# Reading a nanobody interface on a STAS-like domain

The target was a STAS-like domain-containing protein from Bacillales, and the sequence used may be only one domain of it. The site lay along a strand containing K74, F75 and I76, with helices on one side and further strands on the other. The binder was a nanobody, a single antibody domain with three binding loops, CDR1 to CDR3.

Target sequence: MDGRLLIVKDEVDSISFNRDGDVIFDLIFSAFKRNEKVIVSFEDIYAVNTSFVNSAFIELLEFFSFEEIMKNLKFINSTKQINSTIIKRFKTEVAEKEKLQTT

Starting nanobody: EVQLVESGGGLVQPGGSLRLSCAASGRTSSIYAMAWFRQAPGQEREFVAGIVGSLGITLYADSVRGRFTNSRDNSKNTLYLQMNSLRAEDTAVYYCAADTDGGGWFVEEPSGYDYWGQGTLVTVSS

In silico complex, binder last:
Amino acid sequence: MDGRLLIVKDEVDSISFNRDGDVIFDLIFSAFKRNEKVIVSFEDIYAVNTSFVNSAFIELLEFFSFEEIMKNLKFINSTKQINSTIIKRFKTEVAEKEKLQTT
Amino acid sequence: EVQLVESGGGLVQPGGSLRLSCAASGRTSSIYAMAWFRQAPGQEREFVAGIVGSLGITLYADSVRGRFTNSRDNSKNTLYLQMNSLRAEDTAVYYCAADTDGGGWFVEEPSGYDYWGQGTLVTVSS
């Protein structure tokens, strides 16, 4: 299965708003529906905020399992700040969804 | 599953060159990414270079950019690392790693890889 390269800086003018994340989400969602992996490049981007991460990546949990997202999404040209923000948001959201399923 | 065997390490003078090879065998059609990491004594494993996907997207750590070249020969399932302008700080055990579908998200992180070679020692010394 081949990956599709998605260069964030080429797809959006900024990464400050939910709308910027929605563009990235739509591209990933479309690729996943075609059984394609996505390689997300943060070239020339050194930090992200939670609004962007929520819109771009966390919203995928409404349509795909965490396991599916982990298998089909890869990140390159990232920073420690970007990595930790993505990890923290996914961990929190997965834990919250598990609480709702068990209560 | 997948076995990785590194070769090409050795002793070289500063400014010299070495070419490392990583031969992959087993279920190699499942390999999505391959990378080189290195570890000096008392240090954590450090990303050196990687190749991702069928397009062969190459990545380099800033410390080796312009000096090292990563390449892949798909017909031989072999990853190469051409190391030029070697420096004393390049001294380390170099590991080849492969990601199939069980690795993590971040290609520059060791946790992104589920198969590892045994390592090959590179010593840069006058």

Every structure and every verdict on binding here came from computation, not from experiment. Residues are numbered sequentially along each chain, without an antibody numbering scheme. Each variant was built from, and compared with, the best design up to that point, called the parent sequence.

## CDR3 along the target's strand

The first replacement was F106L. In the starting binder, the F106 ring rested against the target's F75, N83, I86 and I87. With F106L, the predicted affinity of the binder for the target fell sharply. The variant could not be placed on the target with confidence, so there were no new contacts to read. Leucine is hydrophobic too, which suggested that this surface needed the size or flat shape of a ring.

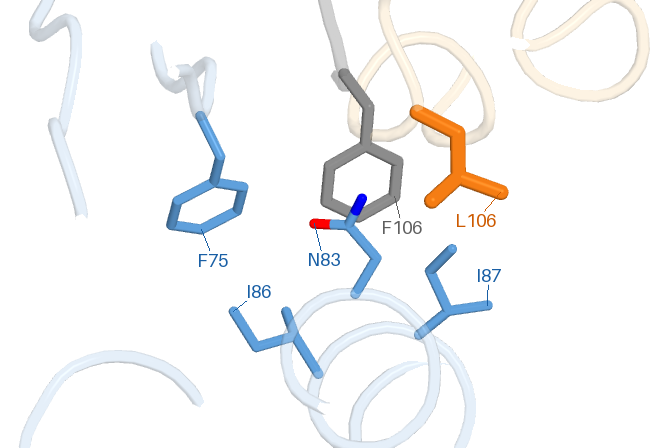
F106L beside target F75, N83, I86 and I87, with the old side chain in gray, the new one in orange and target residues in blue. Throughout, dashed lines are the polar contacts of just the one model drawn; the text goes by what most predictions agree on, which may be fewer bonds.

V107R changed the next binder residue, which formed a backbone-to-backbone hydrogen bond with target F75 and laid its side chain against I76. Following V107R, the modelled complex was much less stable. No reliable binding arrangement emerged. Valine favors an extended backbone and suits a nonpolar neighbor, whereas a long, positive arginine was probably a poor match for I76 and nearby K74.

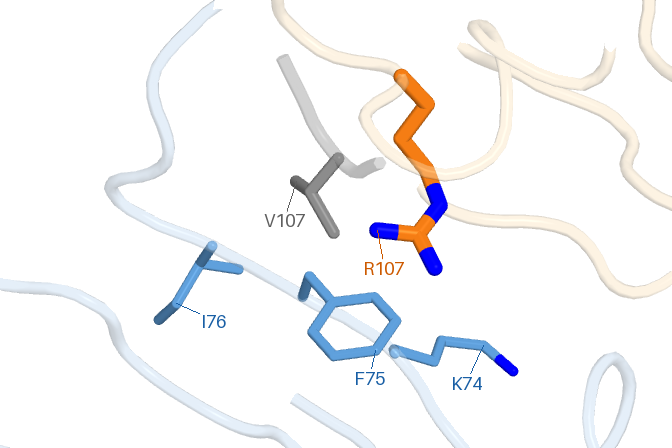
V107R with target K74, F75 and I76.

E108I replaced a binder glutamate that touched target I76 and hydrogen-bonded to the backbone of N77. Introducing E108I greatly decreased the predicted affinity. The binder's position again became uncertain. An isoleucine side chain cannot form hydrogen bonds, so losing a polar link to this target loop was a plausible cause.

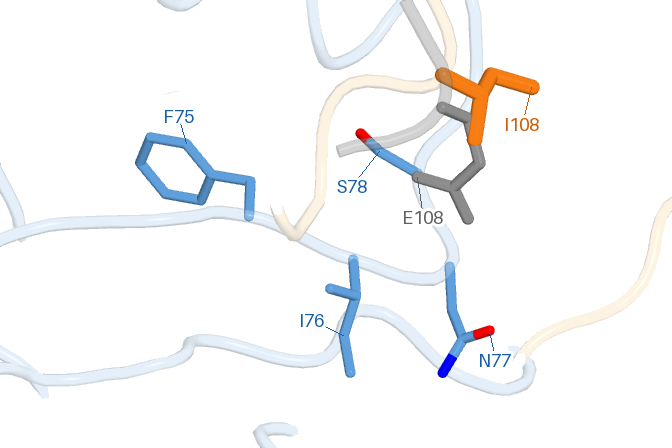
E108I, laid onto the earlier design's pose, with target F75, I76, N77 and S78.

## CDR1 and CDR2

Y32F removed the hydroxyl from a CDR1 tyrosine that lay against target K37 and K74. With Y32F, the computed affinity rose, and this variant became the parent sequence. The phenylalanine kept both lysine contacts and also reached G3 and I39. Lysine has a hydrocarbon stem below its charged tip, and a ring without a polar hydroxyl may have settled more easily among those stems and I39.

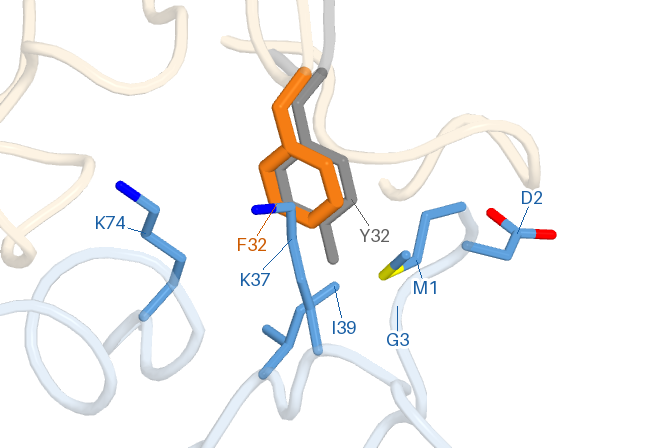
Y32F with target G3, K37, I39 and K74.

The next variant combined F32H and G53K. Binder F32 touched target G3, K37, I39 and K74, while G53 in CDR2 had no lasting contact. Following these replacements, the complex was predicted to be far less stable. Its geometry was too uncertain to interpret. Histidine is more polar than phenylalanine, and lysine added bulk and positive charge to a binder already facing lysines; either could have been responsible.

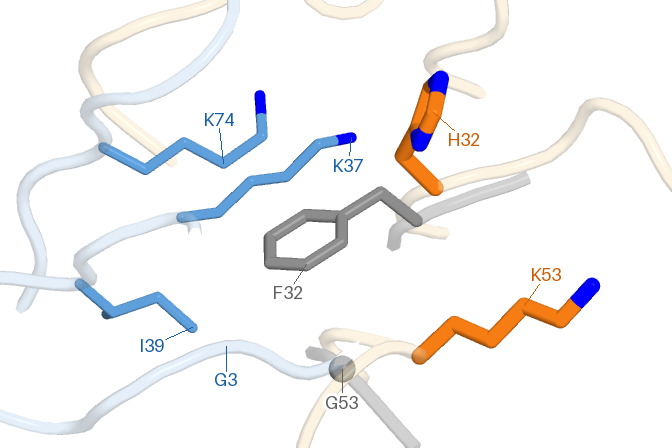
F32H and G53K with target G3, K37, I39 and K74.

## CDR3 between the lysines and the helices

G104M and E108D came together. The binder's G104 hydrogen-bonded through its backbone to target K74, and E108 bonded to the backbone of N77. Introducing the pair greatly lowered the expected affinity. No dependable model of the complex resulted. Methionine might have blocked a backbone shape open to glycine, or the shorter aspartate might have missed N77, but the effects could not be separated.

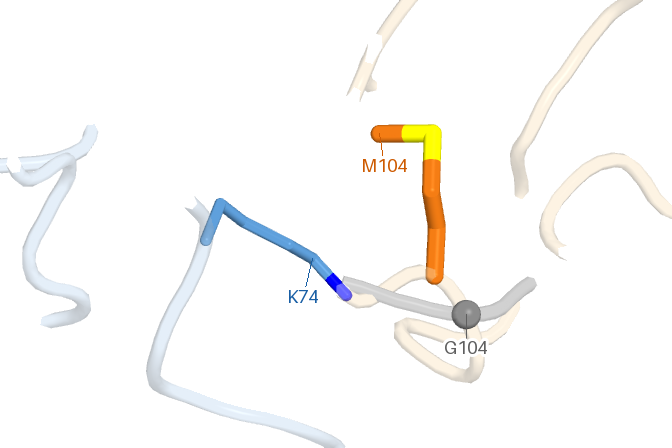
G104M near target K74.

Another variant carried G102E, W105F and E108N. In the parent sequence, G102 had no consistent partner and E108 bonded to the target's N77 backbone. W105 lay against target F66, M70, F75 and F90 and shared a backbone hydrogen bond with F75. With these replacements, the predicted affinity rose substantially, and all three were carried forward.

F105 kept the tryptophan's contacts and added I69, L73 and I87, as though the smaller ring fitted further into the hydrophobic pocket. N108 hydrogen-bonded to N83 and the backbone of S78, as suits an amide that can both donate and accept. Binder E109 also came against N83, while E102 had no regular contact in this model. No single replacement could be credited with the gain.

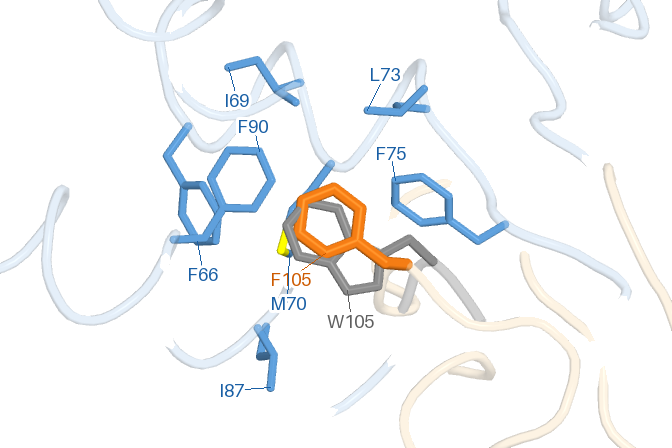
W105F among target F66, I69, M70, L73, F75, I87 and F90.

L55E and D101G followed. Binder L55, in CDR2, made no persistent contact, whereas D101 formed a salt bridge with target K37 and leaned on K71. Following the two replacements, the modelled complex was more stable, and both entered the parent sequence. E55 found no steady partner, and G101 only grazed K71, so the contacts at these positions did not explain the gain. Glycine may have let the loop adjust: in this new parent sequence, E102 formed a salt bridge with target K71, and the G103 backbone bonded to K74.

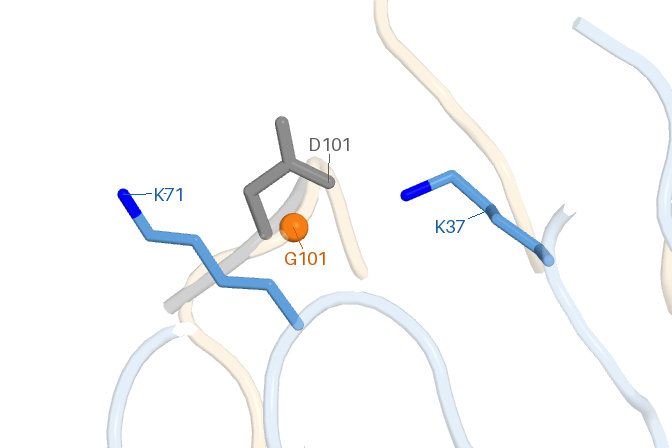
D101G with target K37 and K71.

D99T replaced the binder aspartate that formed a salt bridge with target K74. Introducing D99T decreased the predicted affinity. Threonine made no stable contact, and although the binder's G101 backbone gained a hydrogen bond to K74, F32 lost touch with target K37, and V52 with I39. The charge pair therefore seemed to help position the neighboring loops as well as hold K74.

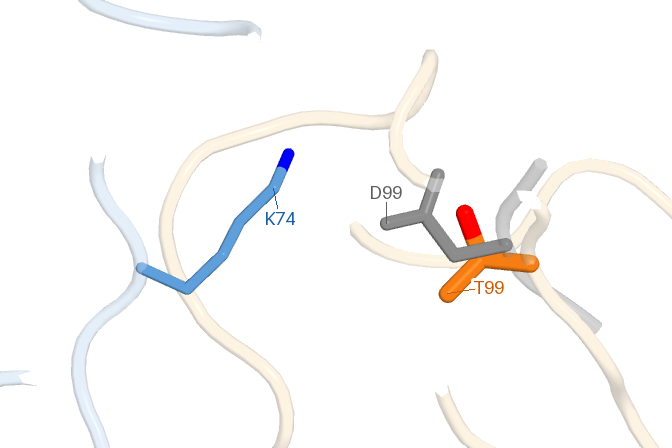
D99T beside target K74.

G101D and F105W restored two of the binder's original residues. G101 had only brushed target K71, while F105 filled the pocket formed by F66, I69, M70, L73, F75, I87 and F90. With both reversions, the computed affinity fell steeply. D101 regained its salt bridge with K37, and W105 kept the backbone bond and touched I86 but lost I69, L73 and I87. A poorer fit for tryptophan was plausible, though D101 could have shared the blame. A recovered salt bridge did not guarantee a better design.

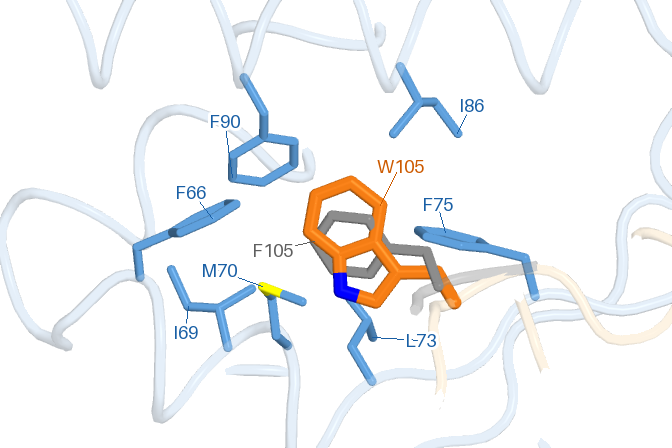
F105W with target F66, I69, M70, L73, F75, I86 and F90.

## Contacts across the three loops

F32L and V52P altered the binder's CDR1 and CDR2 together. F32 lay against target G3, K37, I39 and K74, and V52 against I39. Following these replacements, the predicted complex was much less stable. P52 still touched I39, but L32 kept only a faint contact with K37. Farther away, binder N108 and E109 both lost their hold on target N83. Losing the ring or constraining CDR2 with proline may have shifted the whole binder.

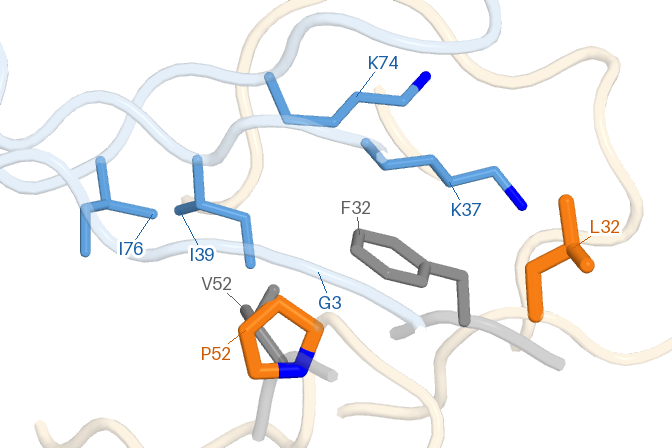
F32L and V52P with target G3, K37, I39, K74 and I76.

E102F, G103Y and F106L were then combined in CDR3. Binder E102 paired with target K71, the G103 backbone bonded to K74, and F106 covered F75, N83, I86 and I87. Introducing these replacements decreased the expected affinity severely. The model gave no trustworthy placement. F106L alone had been very damaging in the starting binder and may have been enough here, so little could be concluded about the two new rings.

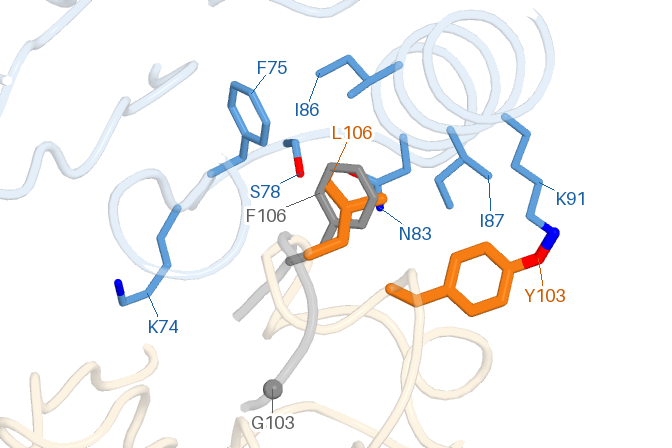
F106L and G103Y with target K74, F75, N83, I86 and I87.

F32R came with L59F. Binder F32 occupied the patch of target G3, K37, I39 and K74, and L59 in CDR2 touched I76. With this pair, the predicted affinity fell. F59 still met I76. R32 touched K37 and K71 and hydrogen-bonded to the K71 backbone, but it left G3 and I39 and brought its positive charge close to K74. Binder V107 gained contact with K74, while G103 lost its bond to that lysine. Charge repulsion was a reasonable explanation, although L59F was not tested alone.

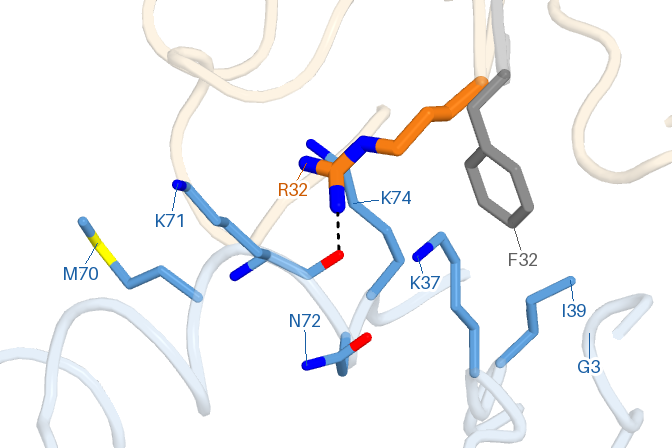
F32R with target G3, K37, I39, K71 and K74.

## The pocket beside F75

F105T put a small, polar residue in place of the binder ring that touched target F66, I69, M70, L73, F75, I87 and F90. Following F105T, the computed complex was less stable. The backbone bond to F75 survived, but threonine reached only M70 and F75. It probably left much of the pocket unfilled.

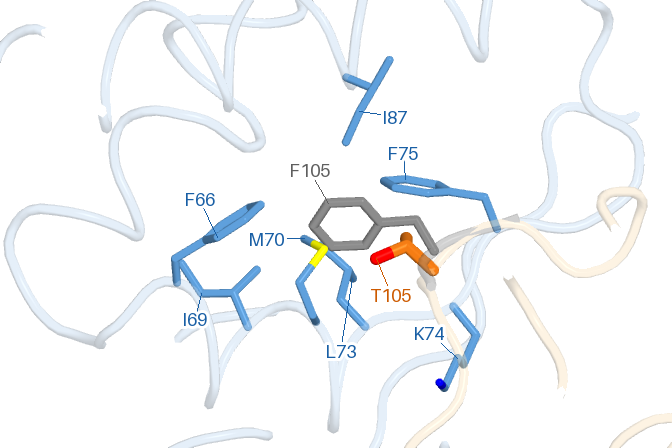
F105T with target F66, I69, M70, L73, F75 and I87.

F105I exchanged the same ring, with the same pocket contacts, for a branched hydrocarbon. Introducing F105I decreased the modelled affinity. Isoleucine preserved the backbone bond and touched target M70, L73, F75 and F90, but missed F66, I69 and I87. Hydrophobicity alone was apparently insufficient without the ring's reach and shape.

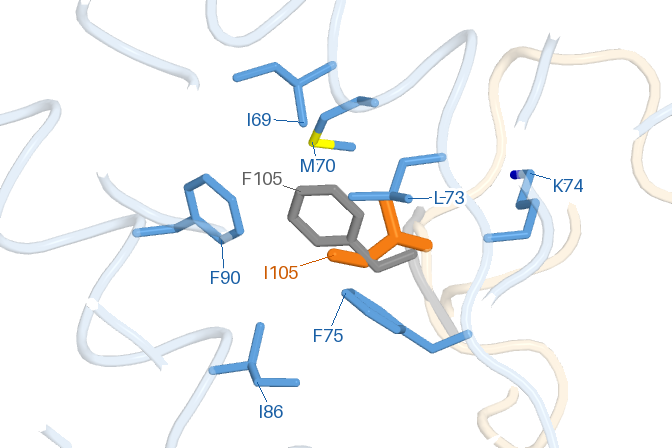
F105I with target I69, M70, L73, F75 and F90.

S54A, G101K and F105L were made together. Binder S54 hydrogen-bonded to target D2, G101 skimmed K71, and F105 occupied the pocket. With these replacements, the predicted affinity dropped a long way. A54 touched D2 without a hydrogen bond, K101 hardly met K71, and binder G103 lost its bond to K74. L105 retained the backbone bond and every pocket contact except I87. The large loss may therefore have owed something to the missing hydrogen bonds or to the added positive charge near the target's lysines.

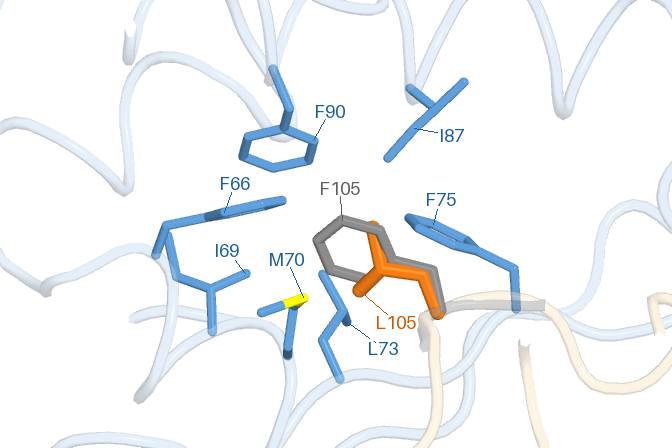
F105L with target F66, I69, M70, L73, F75, I87 and F90.

## What the target asks of a binder

The best design overall carried Y32F, L55E, D101G, G102E, W105F and E108N. It was predicted to bind far better than the starting nanobody, with a confidently modelled interface.

Final nanobody: EVQLVESGGGLVQPGGSLRLSCAASGRTSSIFAMAWFRQAPGQEREFVAGIVGSEGITLYADSVRGRFTNSRDNSKNTLYLQMNSLRAEDTAVYYCAADTGEGGFFVNEPSGYDYWGQGTLVTVSS

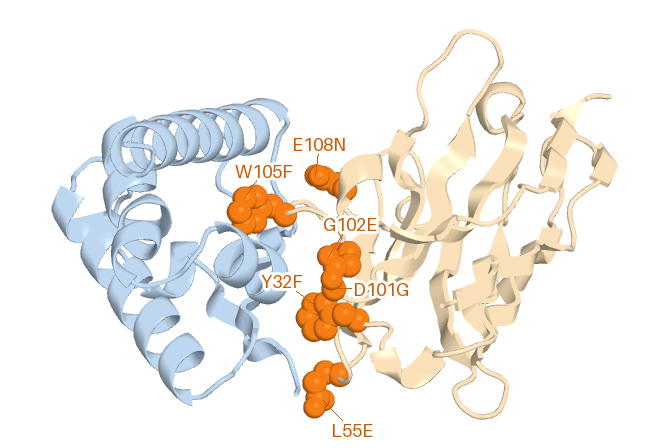
The final complex, with the target in pale blue, the binder in pale orange and side chains that differ from the start as orange spheres.

The predictions favored a CDR3 that paired with the backbone of target F75 through binder positions 105 and 107. Phenylalanine suited both the pocket at 105 and the helical surface at 106, and valine at 107 suited I76. At 108 they favored a hydrogen-bonding side chain, with asparagine reaching target S78 and N83 in the best design.

Around the target's lysines, the favored binder had phenylalanine at 32, aspartate at 99 for K74 and glutamate at 102 for K71. It had glycines at 101, 103 and 104, although these and E102 were only tested in combinations. In CDR2, hydrophobic V52, I57 and L59 met target I39, L5 and I76, and S54 bonded to D2.

The models argued against smaller side chains at 105 and 106, isoleucine at 108, arginine at 107 and loss of the negative charge at 99. Less directly, they also discouraged tryptophan at 105, bulky replacements for the CDR3 glycines, and added positive charge near the target's lysines.